Mutating a minibinder against a cyanobacterial anti-sigma factor antagonist

The target is an anti-sigma factor antagonist from Cyanophyceae, possibly a single domain of it: MTLTLEHQVILFQPQGRIDLEGGIALSEQMAQVTPQNHQLWIIDLTQVDFMDSSGLVSLVTGLKSARQSGCRLVLCGVQPPVRLVLELTHLDSVFEIFSCYEDIL

The starting binder is: SKKELKKRYKKEIKKNMKESLKEVKELIKKGDKDKKFTVIVFKETEDGDLALIPATVVKAKDIEEVLKELPENIYKLVLIPN

All structures and binding effects described here are computed, not measured.

Leu50Val/Leu79Arg likely makes the binder looser than the template, the best design so far, which here is the starting one. Binder Leu50 packs against target Ser54 and hydrogen-bonds through its backbone to Ser53, while the backbone of binder Leu79 bonds to target Lys64. The variant has no reliable pose. An arginine near that lysine could be repelled, but the two mutations cannot be judged separately.

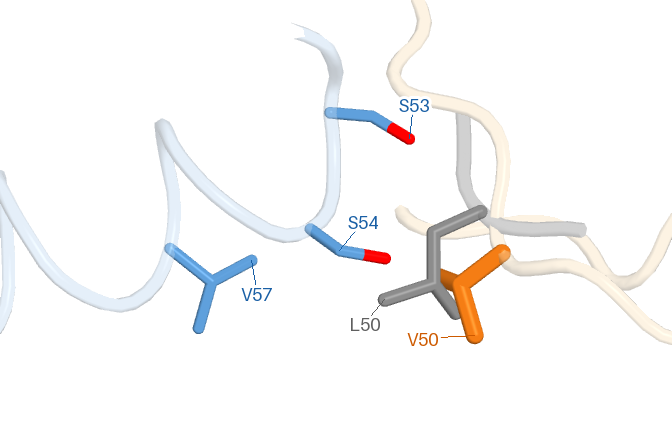
Leu50Val beside target Ser53, Ser54 and Val57, with the old side chain gray, the new one orange and target residues blue. The close-ups each come from a single predicted structure, whose polar contacts are dashed; only those that persist from model to model count as bonds in the text.

With Leu50Lys, the binder is predicted to hold the target about as well as the template does, so the template stays. This strand position loses its packing on target Ser54 but keeps the bond to Ser53, which needs only the backbone. The leucine side chain appears dispensable.

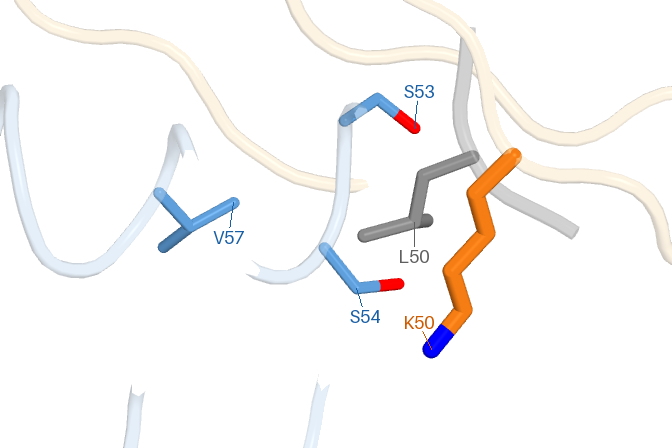
Leu50Lys beside target Ser53, Ser54 and Val57.

Carrying Tyr9Glu, the binder is probably stronger, and this variant becomes the template. Tyr9, in the binder's first helix, lies against target Val57, whereas the glutamate finds no steady partner. Binder Leu50 also leaves target Ser54. These losses do not explain the gain, though removing a bulky ring may let the helix settle differently.

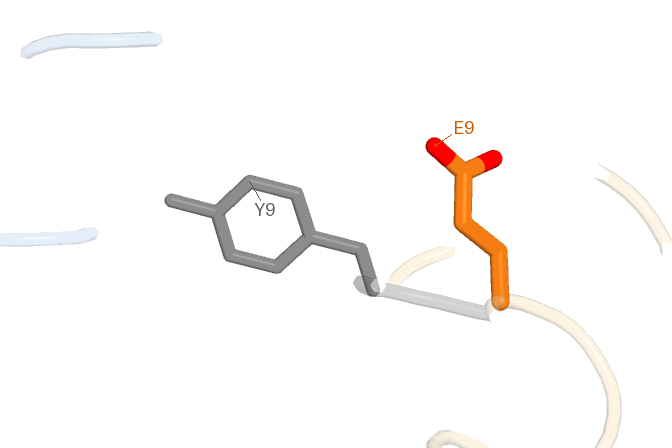
Tyr9Glu, with the old binder laid onto the new pose and no target residue near enough to draw.

Leu50Gln/Pro54Lys likely loosens binding a great deal. In the template, binder Leu50 makes its backbone bond to target Ser53, and the loop residue Pro54 rests on target His90; the variant cannot be placed with confidence. Since position 50 tolerated lysine, I suspect the loss of the rigid proline, although it is not tested alone.

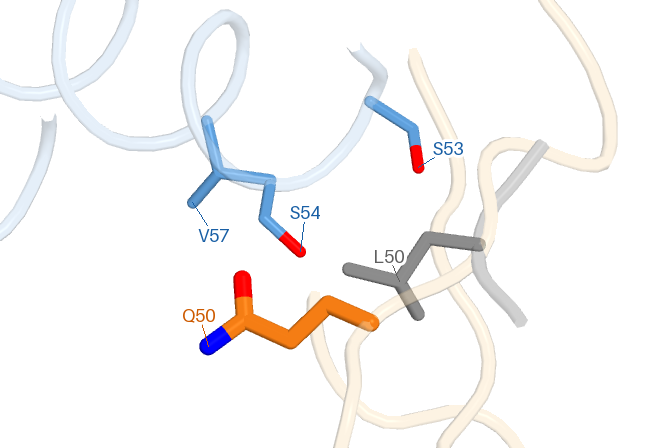
Leu50Gln beside target Ser53, Ser54 and Val57.

For Ala51Val, the prediction is essentially unchanged binding, and the template stays. Both alanine and valine only graze target Ser53, so the extra bulk on this strand seems to find nothing to fill.

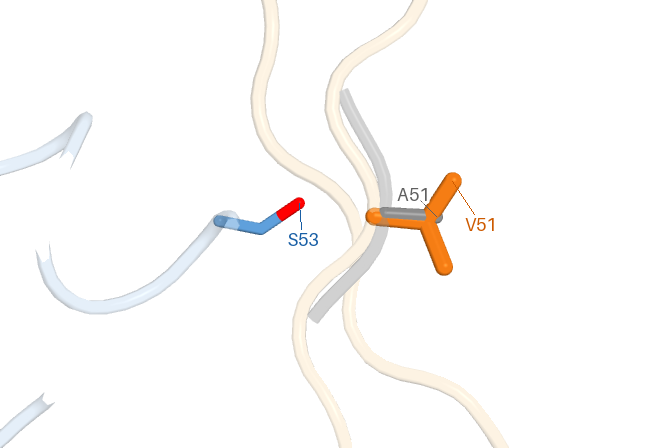
Ala51Val beside target Ser53.

Carrying Glu12Met/Thr38Val/Ala51Val, the binder is probably stronger, and all three mutations enter the template. Binder Glu12 has no lasting contact, but the flexible, nonpolar methionine reaches from the helix to target Thr61. Strand position 38 stays on target Val94, now with a fully hydrophobic side chain, and 51 still just brushes Ser53. Binder Leu5 gains target Leu20, Glu21 and Ile24, while the binder's strands give up some packing on target Val57, Val60 and Lys64. Ala51Val alone was neutral, which points toward one or both of the others.

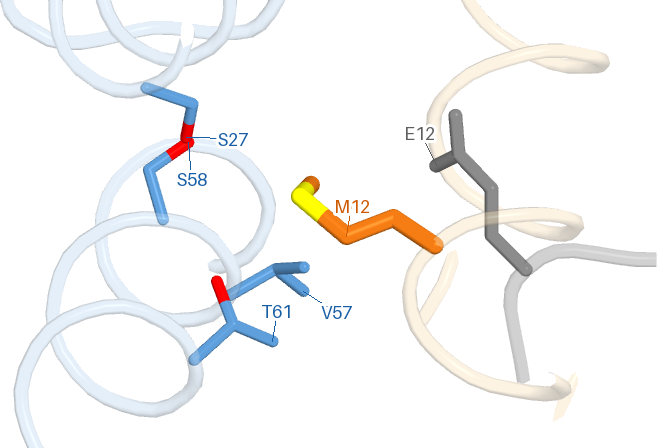
Glu12Met among target Ser27, Val57, Ser58 and Thr61, with the old binder laid onto the new pose.

Ile40Phe likely makes a looser binder than the template. The isoleucine, on the binder's first strand, packs on target Val60 and Leu91; the ring keeps Leu91 but trades Val60 for Thr89. Binder Ala55 loses its backbone bond to target Thr89 and Glu23 its bond to target Gln68, although binder Ser20 gains one to Lys64. The ring may be too large to fit without displacing its neighbours.

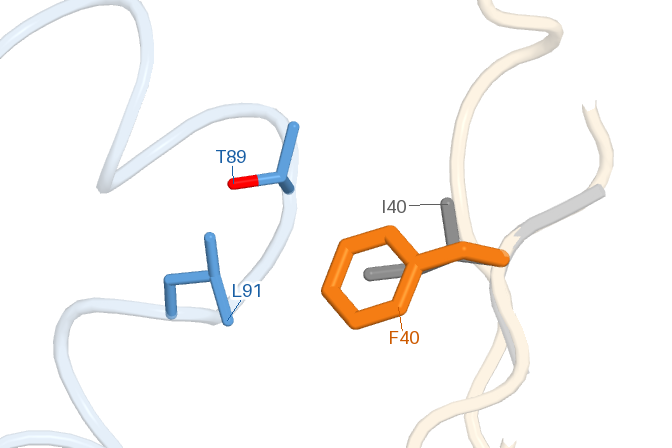
Ile40Phe beside target Thr89 and Leu91, with the old binder laid onto the new pose.

With Val78Leu/Pro81Leu, the binder is predicted to bind more tightly, giving a new template. Both sit in the binder's last strand. Position 78 leaves target Val60 and only skims Lys64, and 81 exchanges a backbone bond to target Arg67 for packing on Ser93. Along the binder's helix, Met12 adds target Val57 and Ser58, and Asn16 bonds to Thr61, while a few contacts elsewhere lapse. The benefit may come from an overall reseating, and neither mutation can take the credit.

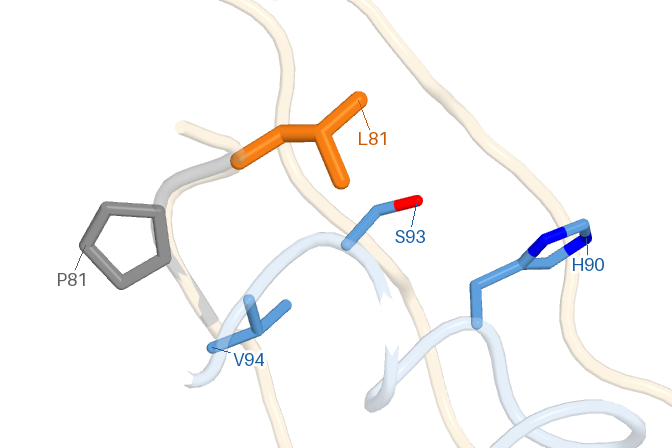
Pro81Leu near target His90, Ser93 and Val94, with the old binder laid onto the new pose.

Carrying Leu5Asp/Val51Ile, the binder is probably weaker. Aspartate at helix position 5 keeps target Leu20 and Ile24 but loses Glu21, and binder Met12 slips off target Ser58. Position 51 remains marginal at target Ser53. A carboxylate beside two hydrophobic residues and a glutamate is the more plausible cause.

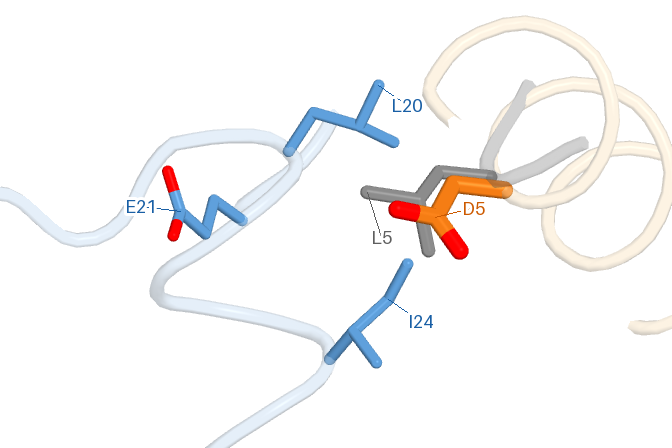
Leu5Asp beside target Leu20, Glu21 and Ile24.

Leu5Phe/Leu77Ile likely makes the binder much looser. Phenylalanine touches the same target Leu20, Glu21 and Ile24 as leucine, and strand position 77 adds target Val57 to Val60. Binder Arg8 gains target Ile24 and Glu23 a salt bridge to Lys64. However, binder Met12 leaves target Val57, and the backbone bonds from binder Leu50 to target Ser53 and from Asn82 to Ser93 disappear. Poor shape fit may be responsible, but the contacts hardly account for so large a drop.

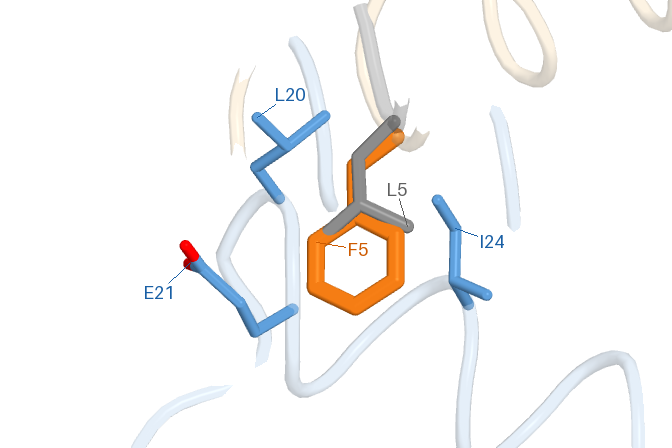
Leu5Phe beside target Leu20, Glu21 and Ile24.

For Leu79Glu, the prediction is far looser binding. By now binder Leu79 packs against target Val60, Lys64 and Val94, and with glutamate there no dependable pose emerges. Burying a charge between the valines presumably costs more than the nearby lysine can repay.

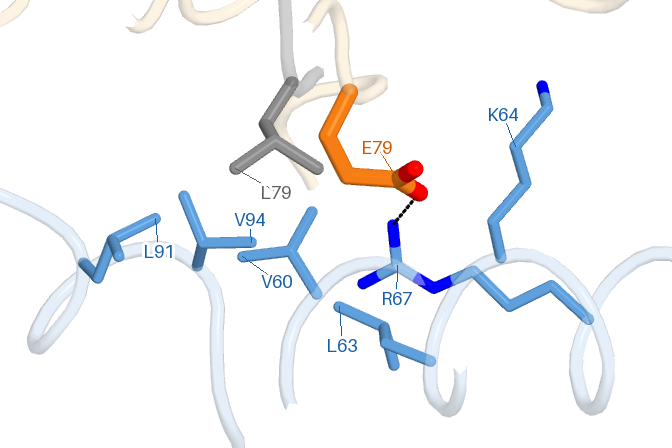
Leu79Glu among target Val60, Leu63, Lys64, Arg67, Leu91 and Val94.

Carrying Glu23Pro/Val51Ile/Leu79Phe, the binder is probably much weaker. Position 23 loses its faint contact with target Lys64, and 51 still grazes Ser53. Phe79 keeps target Val60 and Lys64 and reaches Leu63 and Arg67, but leaves Val94. Binder Met12, Asn16 and Leu50 lose their hold on target Val57, Thr61 and Ser53, respectively. Proline could disrupt the helix, the ring could crowd the strand, or both.

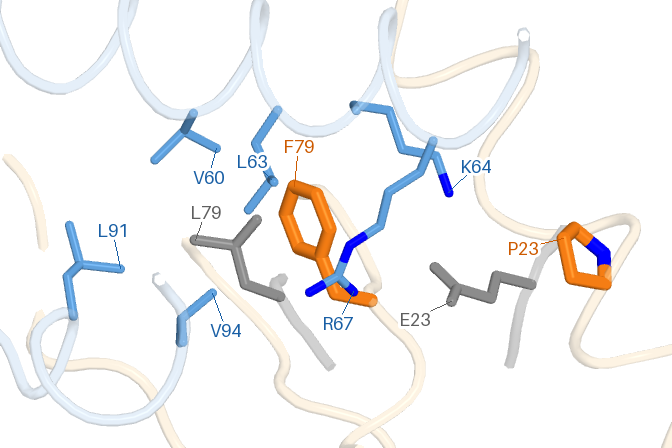
Leu79Phe and Glu23Pro, with target Val60, Leu63, Lys64, Arg67, Leu91 and Val94.

Ile40Leu/Leu79Ile likely tightens binding, and the pair joins the template. Position 40 keeps target Thr89 and lets go of Leu91, while Ile79 adds target Leu63 to Val60, Lys64 and Val94. Binder Met12 loses target Val57 and Ser58, and Asn16 now packs on Thr61 instead of bonding to it. Both mutations preserve size and hydrophobicity, so a better-shaped fit is plausible, though their shares are unknown.

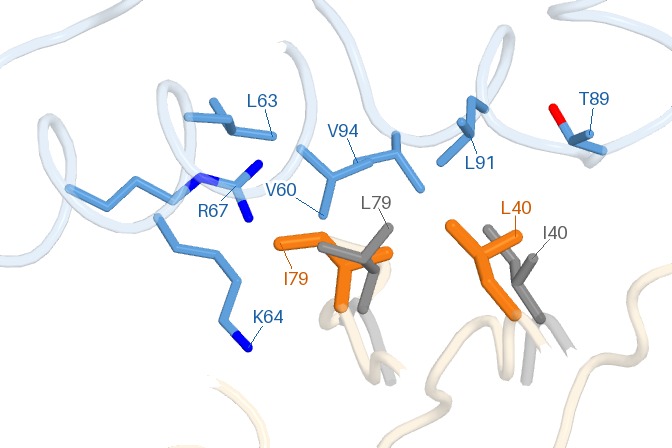
Leu79Ile and Ile40Leu, with target Val60, Leu63, Lys64, Arg67, Thr89, Leu91 and Val94.

With Glu9Asp/Ile13Leu/Ala55Thr, the binder is expected to bind more loosely. Binder Glu9 has by this stage settled against target Leu20 and Ser54; the shorter aspartate keeps a hydrogen bond to Ser54 but loses the packing. Helix position 13 stays on target Val57 and loop position 55 on Thr89. Binder Leu5, Asn16 and Leu77 also shed contacts, while Arg8 gains target Ile24. Lost reach at 9 may contribute, but it is not isolated.

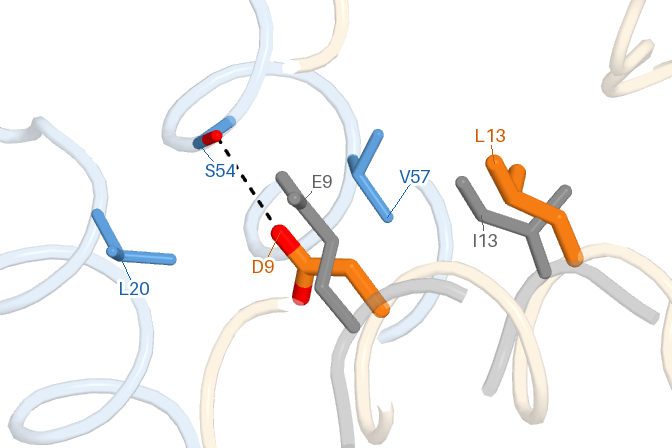
Glu9Asp and Ile13Leu near target Leu20, Ser54 and Val57.

Carrying Leu77Pro, the binder is probably stronger, and the proline is kept. Leu77 packs on target Val57 and Val60; proline makes no stable contact, and binder Leu78 takes over both valines. Binder Met12 regains target Ser58, while Asn16 leaves Thr61 and Ile79 leaves Leu63 and Lys64. The proline appears to shift the strand so that different side chains face the target.

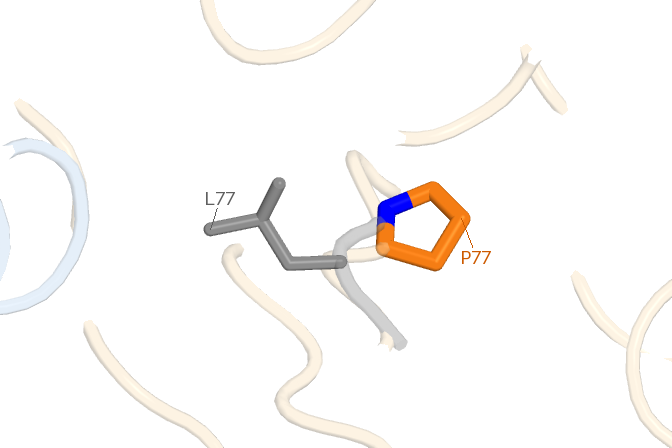
Leu77Pro, with the old binder laid onto the new pose and no target residue close enough to show.

Ser20Thr likely leaves the binder neither tighter nor looser, and is not kept. The serine, on the binder's helix, hydrogen-bonds to target Lys64, which threonine scarcely reaches. That bond seems to be worth little.

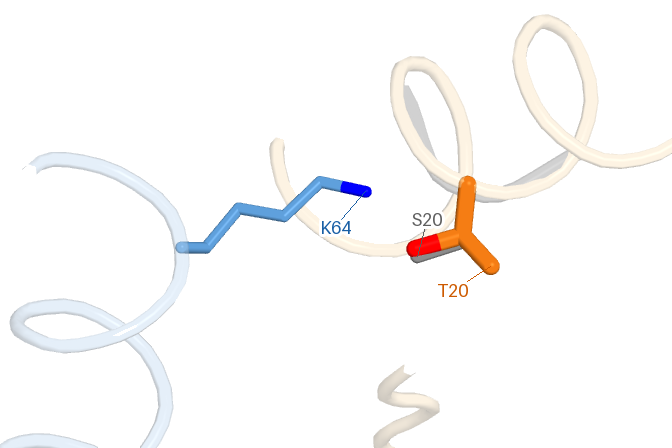
Ser20Thr beside target Lys64.

For Lys2Glu/Arg8Ser/Ser20Glu, the prediction is much looser binding. Position 2 only brushes target Leu20 either way. Binder Arg8 lies along target Ile24 and forms a salt bridge with Glu28, whereas serine loses the bridge and hardly meets Ile24. Binder Glu20 gains packing and a salt bridge with target Lys64, and Met12 loses Ser58. Losing the arginine is the likeliest cause, though the other mutations may contribute.

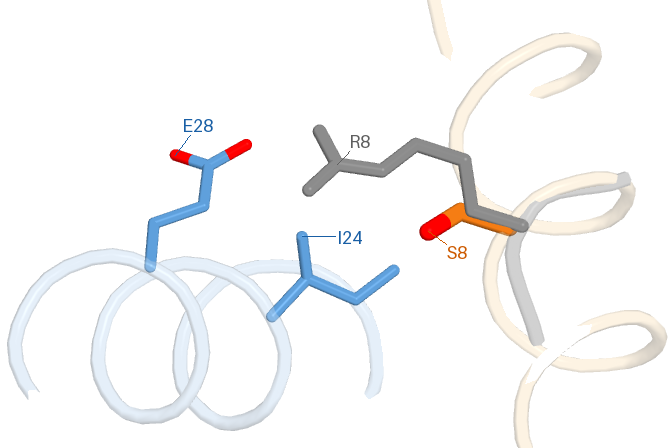
Arg8Ser beside target Ile24 and Glu28.

The best design carries Tyr9Glu/Glu12Met/Thr38Val/Ile40Leu/Ala51Val/Leu77Pro/Val78Leu/Leu79Ile/Pro81Leu. Its modelled interface is confident, and it is predicted to bind far better than the starting design.

Its sequence is: SKKELKKREKKMIKKNMKESLKEVKELIKKGDKDKKFVVLVFKETEDGDLVLIPATVVKAKDIEEVLKELPENIYKPLIILN

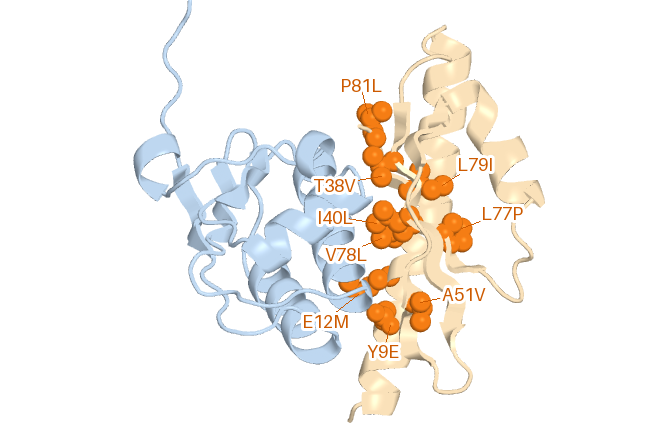
The final complex, with the target pale blue, the binder pale orange and side chains that differ from the start as orange spheres.

The predictions favor a binder that covers this target's hydrophobic helical surface with medium-sized aliphatic side chains. On the binder's helix, that means leucine at 5 against target Leu20 and Ile24, methionine at 12 across Val57, Ser58 and Thr61, and isoleucine at 13 on Val57. On the strands, Leu78 and Ile80 cover the target patch formed by Val57, Val60, Leu63 and Val94, apparently positioned by Pro77. Binder Val38 meets target His90 and Val94, Leu40 meets Thr89, and Phe42 meets Ser53 and Val57.

Long charged side chains are favored around this core: binder Arg8 for target Glu28, Glu9 for Ser54, and Glu23 for Lys64. Binder positions 50 and 52 bond to target Ser53, and 81 to Arg67, through the backbone, and the side chains at 50 and 51 have some latitude.

The predictions argue most directly against an aromatic ring at binder position 40 and glutamate at 79. On evidence from combined mutations only, they also disfavor aspartate or phenylalanine at 5, shorter side chains at 8 or 9, proline at 23, lysine in place of Pro54, and arginine or phenylalanine at 79.